The target was a phosphoenolpyruvate (PEP)-utilizing enzyme from Bacillota, possibly a single domain of the full protein.

Target sequence: MPLTGQGRRNGRILTRPEDGDQLQPGEILVTSTTNIGWTPLFPKAAAIVTDVGAPLSHAAIVARELGIPVVVGCGDATAKLVTGDRIVVDGGQGTVRILEKIRESEDQTES

The starting design was a 69-residue helical minibinder: MDIFKKILKLLDKADGDPESNKFLKEYLKQAEDIMKSADDDDEEAKKIAKNILKLIQIIIKRRKERKQQ

Here is the predicted structure of the unmutated complex.
């Protein structure tokens, strides 16, 4: 029960690093890819989730150095999450859990 | 220029994992290359490079804090 209500954070789904100003301090950054432009955003984030990445990727290396939770290689996090979803990231177990969807699949997410 | 050399020396002294240090040094060189090649009015490129420098400095500071504990 360690994360119920205490580590709850809004997810921020970004597709481009130049939209990084939209990331608010303490949000969980959710991206599909990682590249040189993404990792400077990490200090603002409470956690990092990426669809693509290996344990030695830029995201994993930087997040580990910053001491923040990271889950890389989720595959479909950006497809299943929308900005404003409340989620919890457990970097130790490598899991991402959706606590509360801001809107439940109203916009044809049934593909 | 001068800041890139200082940070590089700090990375050479850092206790970090060898793979991480190799990545950070490459990352630092990419930021230096961006700064050197950007036109004086290319604020986007300079912002990217400065943000990378800031990130690397944060990482180095956190490493030192962990070692001092």
């Amino acid at each position: 029960m360690p994360l119920t209500g205490q580590g709850r954070r809004n997810g921020r789904i970004l597709t481009r690093p130049e939209d990084g100003d939209q990331l608010q301090p303490g949000e969980i950054l959710v991206t599909s890819t990682t590249n040189i432009g993404w990792t400077p955003l990490f200090p603002k984030a409470a956690a990092i989730v990426t669809d693509v990445g290996a344990p030695l990727s830029h995201a994993a290396i930087v997040a580990r150095e910053l001491g923040i939770p990271v889950v890389v290689g989720c595959g479909d996090a950006t497809a299943k999450l929308v900005t404003g979803d409340r989620i919890v990231v457990d970097g130790g177990q490598g899991t991402v859990r959706i606590l509360e969807k801001i809107r439940e699949s109203e916009d044809q997410t049934e593909s | 220029m001068d800041i890139f050399k200082k940070i590089l020396k700090l990375l050479d002294k850092a206790d970090g994992d060898p793979e991480s240090n190799k990545f950070l040094k490459e990352y630092l060189k990419q930021a230096e290359d961006i700064m050197k090649s950007a036109d004086d009015d290319d604020e986007e490129a300079k912002k990217i490079a400065k943000n990378i420098l800031k990130l690397i400095q944060i990482i180095i500071k956190r490493r030192k804090e962990r070692k001092q504990q």

The site on the target was mostly helical. Ile36, Gly37, Thr39, Pro40 and Pro43 formed one largely nonpolar stretch. Another comprised His58, Ile61, Val62, Arg64, Glu65 and Leu66, with Leu56 in a nearby loop. The binder faced this surface with its second and third helices.

All structures and binding effects described here were calculated, and none was measured. Each variant was built on, and compared with, the best design up to that point, called the reference.

## Variant 1: positions 27, 48 and 55

The first variant combined Y27M, I48L and L55V. In helix 2 of the binder, Tyr27 had packed against the target's Ile36 and hydrogen-bonded to its backbone and to Thr39. In helix 3, Ile48 had no stable contact, while Leu55 touched the target's Thr39, Pro40, Pro43, Val62 and Leu66.

The set was predicted to improve binding and became the reference. Met27 lay against the target's Ile36, Thr39 and Val62, Leu48 reached Pro40, and Val55 kept Thr39, Pro43 and Leu66. The binder's Arg62 also gained a hydrogen bond to the backbone of target Glu65. Better nonpolar fit may have outweighed the lost tyrosine hydrogen bonds, though no single change could be credited.

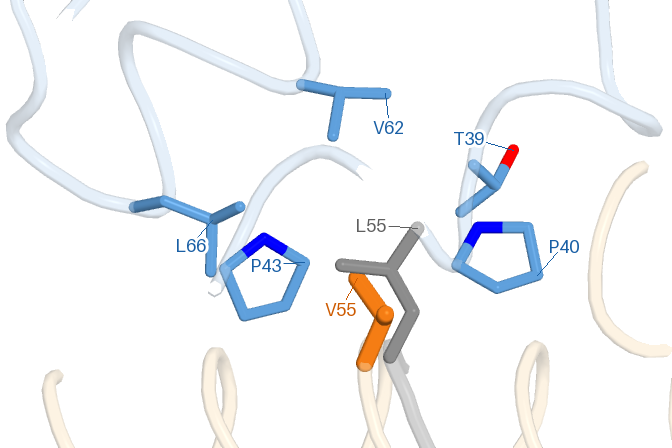
L55V beside target Thr39, Pro40, Pro43, Val62 and Leu66, with the old side chain in gray, the new one in orange and target residues in blue. Dashes in these pictures mark polar contacts in a single prediction; only those that persist from model to model count as bonds in the text.

## Variant 2: position 55

V55F placed an aromatic ring where the binder's valine had met target Thr39, Pro43 and Leu66. Predicted binding was much weaker, and valine stayed. Phe55 touched the target's Thr39, Pro40, Pro43 and Val62, but elsewhere the binder's Glu19 lost target Leu56, Leu48 lost Pro40, and Arg62 lost its bond to Glu65. The ring was probably too bulky for this central position and shifted the surrounding interface.

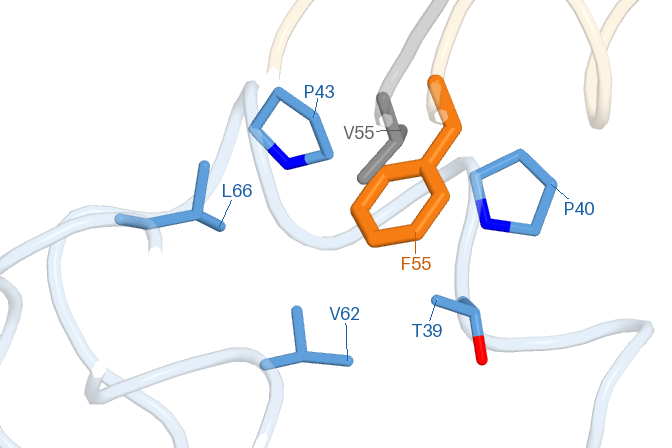
V55F with target Thr39, Pro40, Pro43, Val62 and Leu66.

## Variant 3: positions 27 and 62

M27G was paired with R62Q. The binder's Met27 had covered target Ile36, Thr39 and Val62, and Arg62 had rested on Leu66 while hydrogen-bonding to the backbone of Glu65 and Leu66.

This variant ranked far lower and was dropped. No reliable bound arrangement emerged. Glycine removes side-chain packing and tends to destabilize helices, while glutamine lacks arginine's reach and charge, so either change could have been responsible.

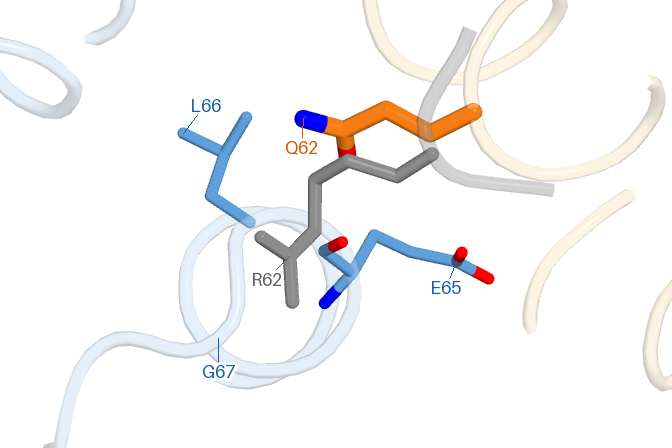
R62Q near target Glu65, Leu66 and Gly67.

## Variant 4: position 59

I59Y replaced a helix 3 isoleucine that packed against the target's Glu65 and Leu66. The calculation strongly disfavored it, leaving the reference unchanged, and could not place the binder with confidence. Since this change was made alone, it suggested that the space against the target helix could not accommodate a large, polar-tipped ring.

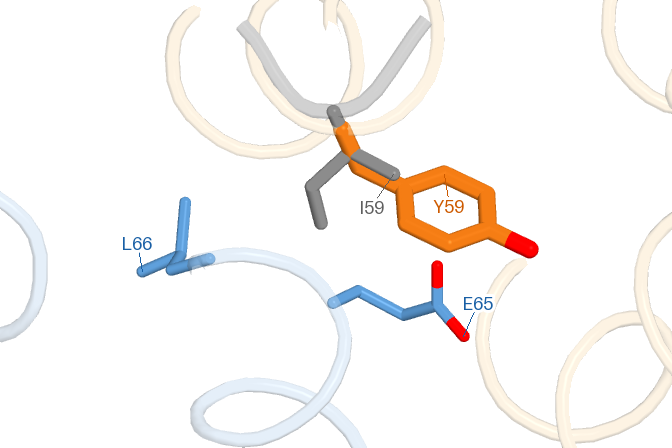
I59Y beside target Glu65 and Leu66.

## Variant 5: position 20

In helix 2, S20F exchanged a serine that hydrogen-bonded to target Glu65. Predicted binding was essentially unchanged, and serine was retained. Phe20 spread across the target's Leu56, Ile61, Arg64 and Glu65. The added packing may simply have offset the lost hydrogen bond, showing that a broader contact need not rank higher.

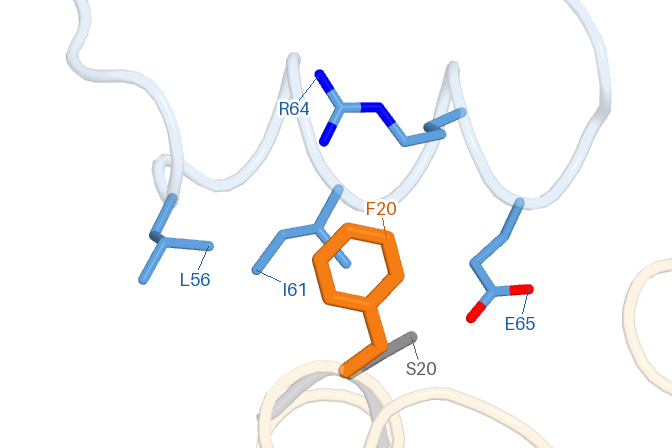
S20F with target Leu56, Ile61, Arg64 and Glu65.

## Variant 6: positions 58 and 59

I58V and I59V each shortened a binder isoleucine by one carbon. Both residues had touched target Leu66, and Ile59 had also touched Glu65.

The pair was predicted to impair binding and was not kept. Val58 only grazed the target's Leu66, and Val59 retained Glu65 alone. The binder's Val55 also lost Leu66, although it gained Pro40. The shorter side chains probably left the target leucine poorly covered.

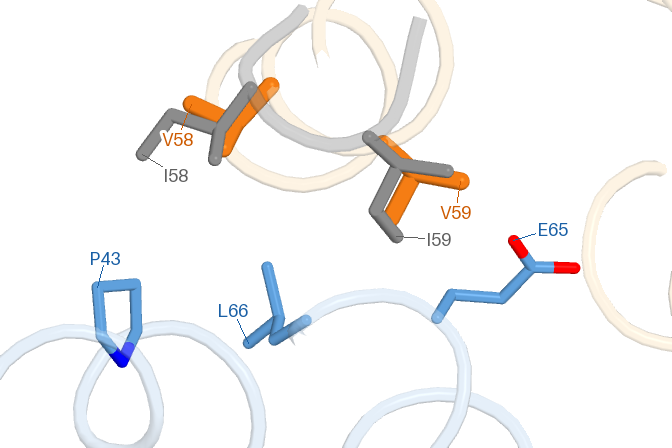
I58V and I59V near target Pro43, Glu65 and Leu66.

## Variant 7: positions 19, 52 and 62

E19R, I52Y and R62A were introduced together. The binder's Glu19 had touched target Leu56, Ile52 had packed on Ile36 and Pro40, and Arg62 had bonded to the backbone of Glu65 and Leu66.

The variant ranked lower and was set aside. Arg19 still met the target's Leu56 and Tyr52 added Gly37, but Ala62 hardly reached Glu65. The binder's Leu48 and Val55 also lost packing. Missing arginine hydrogen bonds or crowding by tyrosine could have accounted for the result.

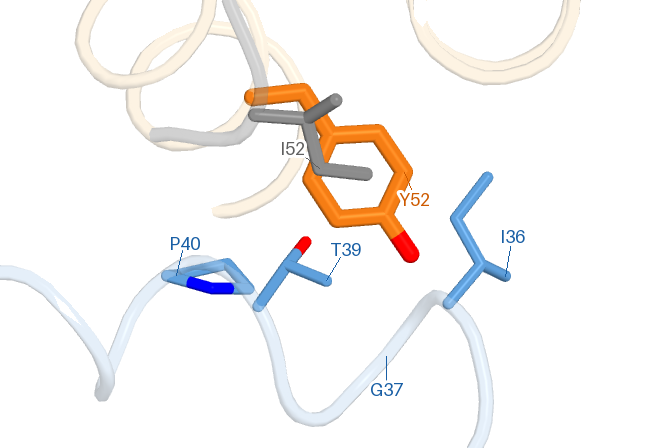
I52Y with target Ile36, Gly37, Thr39 and Pro40.

## Variant 8: positions 23, 30 and 55

This variant carried F23Y, Q30Y and V55H. The binder's Phe23 had lain against target His58 and Ile61, Gln30 against Ile36, and Val55 against Thr39, Pro43 and Leu66.

Predicted binding was far weaker, with no dependable model of the complex, and the reference stood. Histidine was a plausible cause, since it put a polar ring where phenylalanine had already fared badly. The two tyrosines could also have contributed.

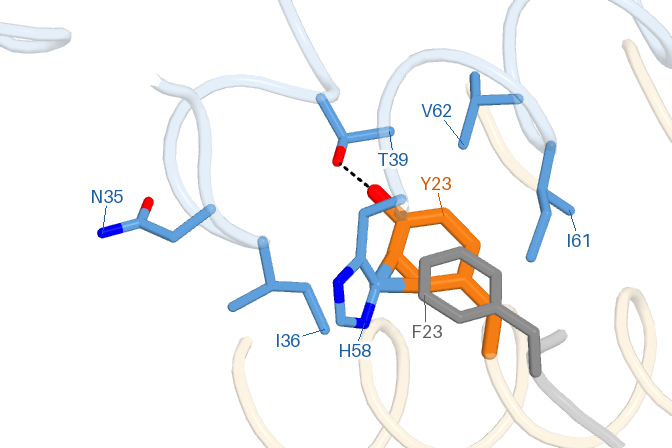
F23Y near target Asn35, Ile36, Thr39, His58, Ile61 and Val62.

## Variant 9: positions 24, 27 and 59

Next came L24V, M27K and I59T. The binder's Leu24 had no persistent target contact, whereas Met27 touched Ile36, Thr39 and Val62, and Ile59 touched Glu65 and Leu66.

The combination was heavily disfavored and was discarded. Its binding position was too uncertain for contacts to be assigned. Lysine and threonine brought charge and polarity to positions used for nonpolar packing, which may have been costly, and Val24 may have altered the binder's own fold.

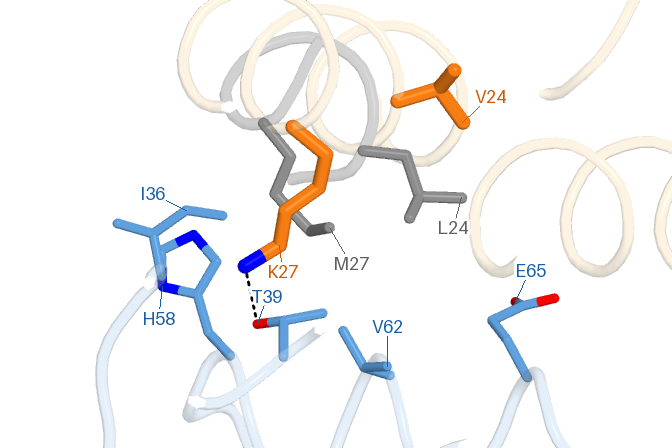
M27K and L24V with target Ile36, Thr39, His58, Val62 and Glu65.

## Variant 10: positions 52 and 62

I52Q and R62I altered both ends of the helix 3 contact surface. The binder's Ile52 had packed on target Ile36 and Pro40, and Arg62 had engaged Glu65 and Leu66.

Predicted binding weakened, so neither change was adopted. Gln52 made only glancing contact with the same target residues. Ile62 still touched target Leu66, but its side chain could not donate hydrogen bonds, and the binder's Val55 lost Leu66. Both nonpolar packing and polar anchoring appeared to suffer.

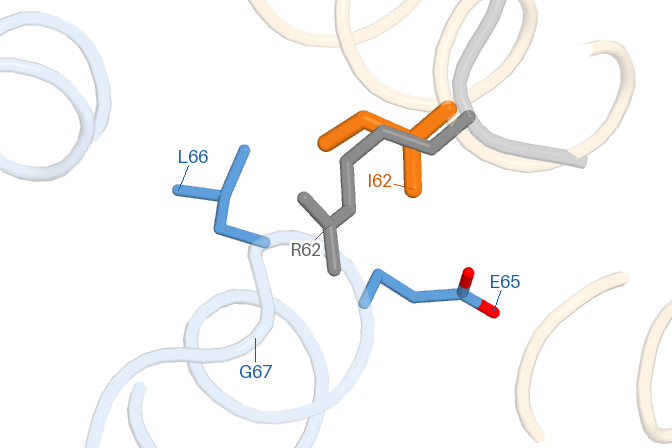
R62I beside target Glu65, Leu66 and Gly67.

## Variant 11: position 51

N51D gave a negative charge to a helix 3 residue that rested against target Pro40. It ranked higher and became the new reference. Asp51 touched the same proline, so the contacts did not explain the gain. A favorable interaction with lysines along the binder's own helix was one possibility.

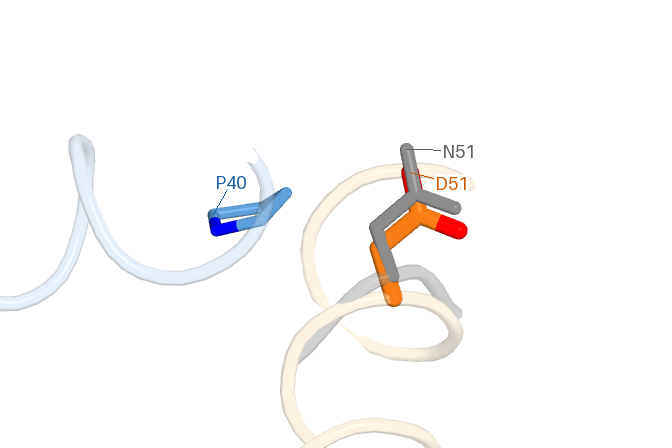
N51D next to target Pro40.

## Variant 12: positions 30, 48 and 62

Q30L, L48V and R62E were tested as a group. The binder's Gln30 had touched target Ile36, Leu48 had covered Gly37 and Pro40, and Arg62 had bonded to the backbone of Glu65 and Leu66.

They were predicted to impair binding severely and were not carried forward. Leu30 kept the target's Ile36, but Val48 scarcely met Gly37 and Glu62 scarcely met Glu65. Charge reversal at binder position 62 was a likely contributor, because it removed hydrogen-bond donors and placed an acid near the target's glutamate.

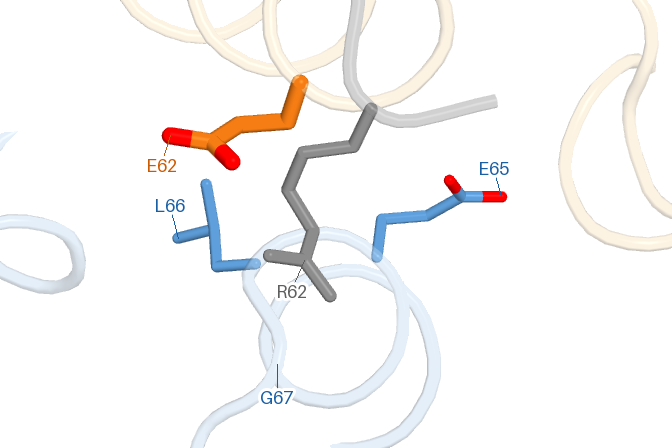
R62E near target Glu65, Leu66 and Gly67.

## Variant 13: positions 23 and 58

F23L and I58L introduced leucine into both contacting helices. The binder's Phe23 had packed against target His58 and Ile61, and Ile58 against Leu66.

The calculation favored the pair, which became the reference. Leu23 kept only the target's Ile61, and Leu58 kept Leu66. The binder's Ile52 picked up Pro40, while Arg62 lost its bond to Glu65 and its packing on Leu66, and Asp17 came near the like-charged Glu65. These mixed shifts offered no clear explanation, though leucine suits helices well and may have let the binder settle more comfortably.

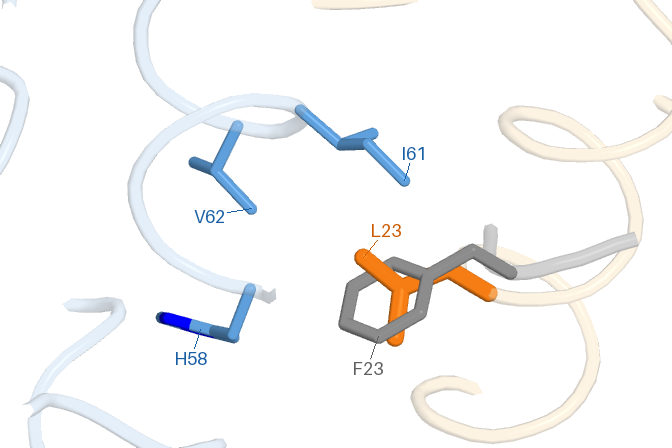
F23L with target His58, Ile61 and Val62.

## Variant 14: position 13

K13A removed a charge from binder helix 1, at a position without lasting target contact. The variant ranked about level with the reference and was not kept. Ala13 likewise stayed clear of the target, which probably explained the lack of effect.

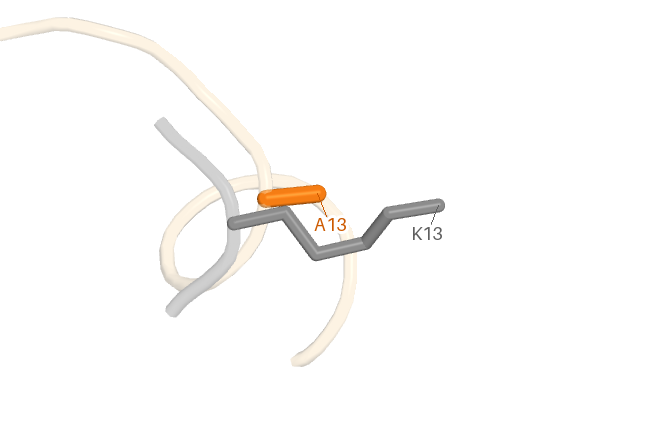
K13A, with no target residue close enough to be drawn.

## Variant 15: positions 25, 29 and 35

K25R, K29D and M35D changed binder helix 2 residues that made no steady contact with the target. Predicted binding stayed much the same, and so did the reference. None of the replacements engaged the target, suggesting that a more negative charge mattered little at these positions.

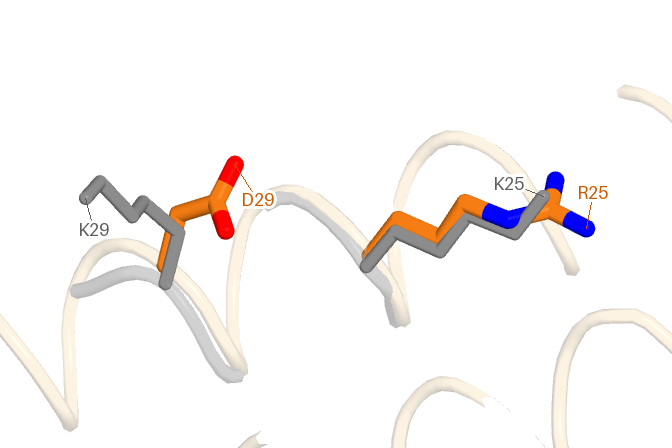
K25R and K29D, with no target residue within drawing range.

## Variant 16: position 57

Q57M replaced a binder glutamine in helix 3 that had no regular partner on the target. The calculation showed no real preference, and glutamine remained. Met57 found no partner either, presumably because it faced away from the surface used by neighboring Leu58.

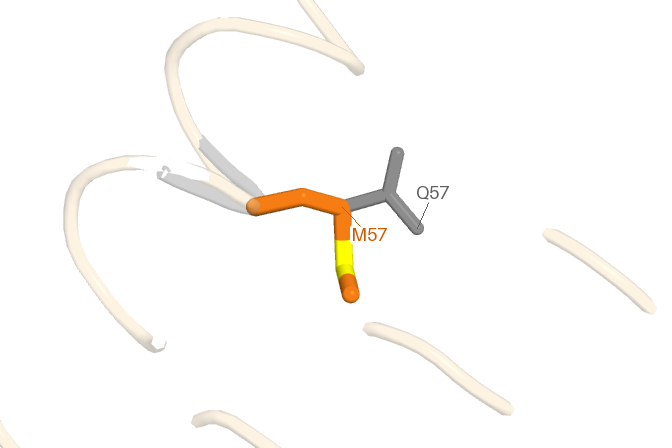
Q57M, with no target residue near enough to show.

## Variant 17: position 64

K64R exchanged one basic residue for another at a binder position outside the interface. The ranking barely moved, and lysine was kept. Arg64 of the binder formed no stable target contact, so preserving the charge there unsurprisingly made little difference.

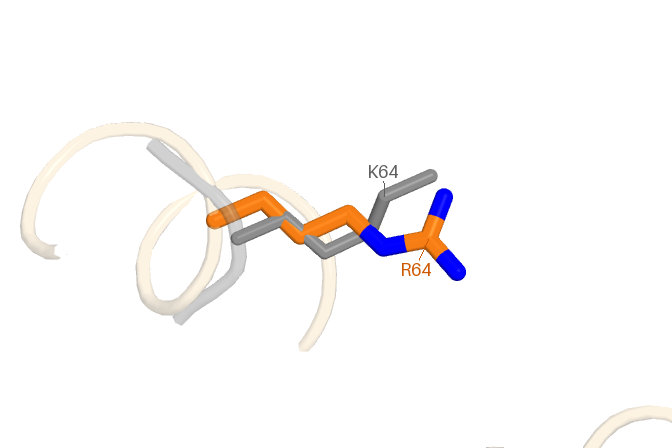
K64R, with no target residue close enough to appear.

## Variant 18: positions 48 and 63

L48E accompanied R63T. The binder's Leu48 had packed on target Gly37 and Pro40, and Arg63 had formed a salt bridge with Glu65.

Predicted binding was comparable to that of the reference, which was retained. Both new residues only brushed their former partners, but the binder's Arg62 regained its bond to the backbone of target Glu65 and its packing on Leu66. This may have compensated, or the lost contacts may have contributed little.

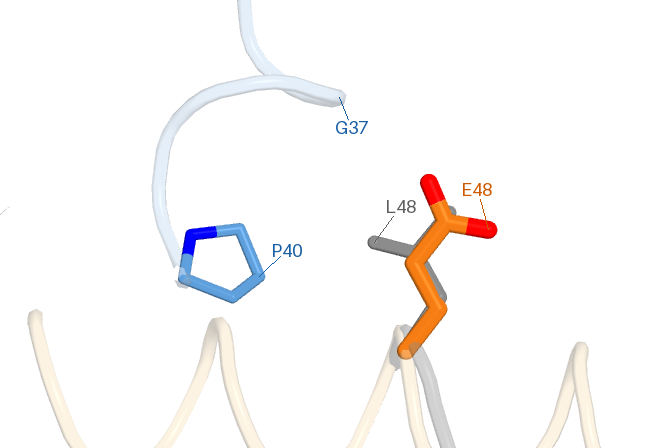
L48E beside target Gly37 and Pro40.

## Variant 19: positions 20 and 51

S20N was combined with D51V. In the reference, the binder's Ser20 hydrogen-bonded to target Arg64 and Glu65, and Asp51 touched Pro40.

The variant ranked lower and was not adopted. Asn20 bonded to the target's Glu65 and packed on Ile61 but lost Arg64, while Val51 still touched Pro40. The binder's Asp17 lost a salt bridge to target Arg64, and Ile52 lost Pro40. Since position 20 had tolerated phenylalanine, removal of the favored Asp51 may have mattered more, but the two effects were not separated.

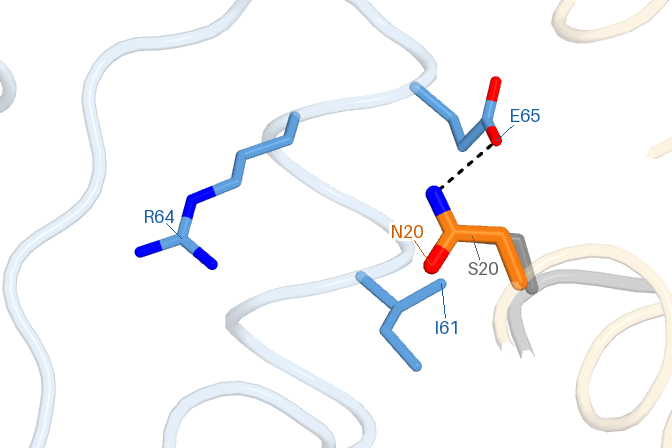
S20N with target Ile61, Arg64 and Glu65.

## The final design

The best design was variant 13, carrying F23L, Y27M, I48L, N51D, L55V and I58L. It ranked far higher than the starting design, and its interface was predicted with confidence.

Final sequence: MDIFKKILKLLDKADGDPESNKLLKEMLKQAEDIMKSADDDDEEAKKLAKDILKVIQLIIKRRKERKQQ

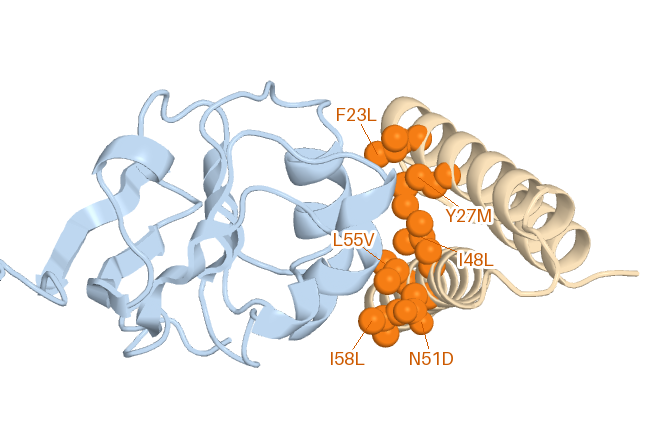
The final complex, with the target in pale blue, the binder in pale orange and side chains that differ from the start as orange spheres.

The predictions favored a nonpolar center built from moderately sized side chains. On the binder, Met27 and Ile52 covered the target surface around Ile36, Val55 sat against Thr39 and Pro43, Leu23 met Ile61, and Leu58 and Ile59 covered Leu66. Aromatic rings at binder positions 55 and 59 were strongly disfavored even as single changes. Variants that shortened both 58 and 59, or made 27, 52 or 59 polar, also ranked lower, though always with several changes at once.

Around this center, the calculation favored polar partners for the target's Arg64, Glu65 and Leu66. The binder's Arg62 and Arg66 bonded to the target backbone, Arg63 and Arg66 paired with Glu65, and Asp17 and Ser20 engaged Arg64. Every variant lacking Arg62 ranked lower, although none isolated it. Aspartate was preferred to asparagine at binder position 51, while positions 20, 48 and 63 allowed some latitude, and changes away from the interface made little difference. Overall, the predictions favored close aliphatic packing bordered by arginines near the target's Glu65, with bulky rings and charges kept out of the center.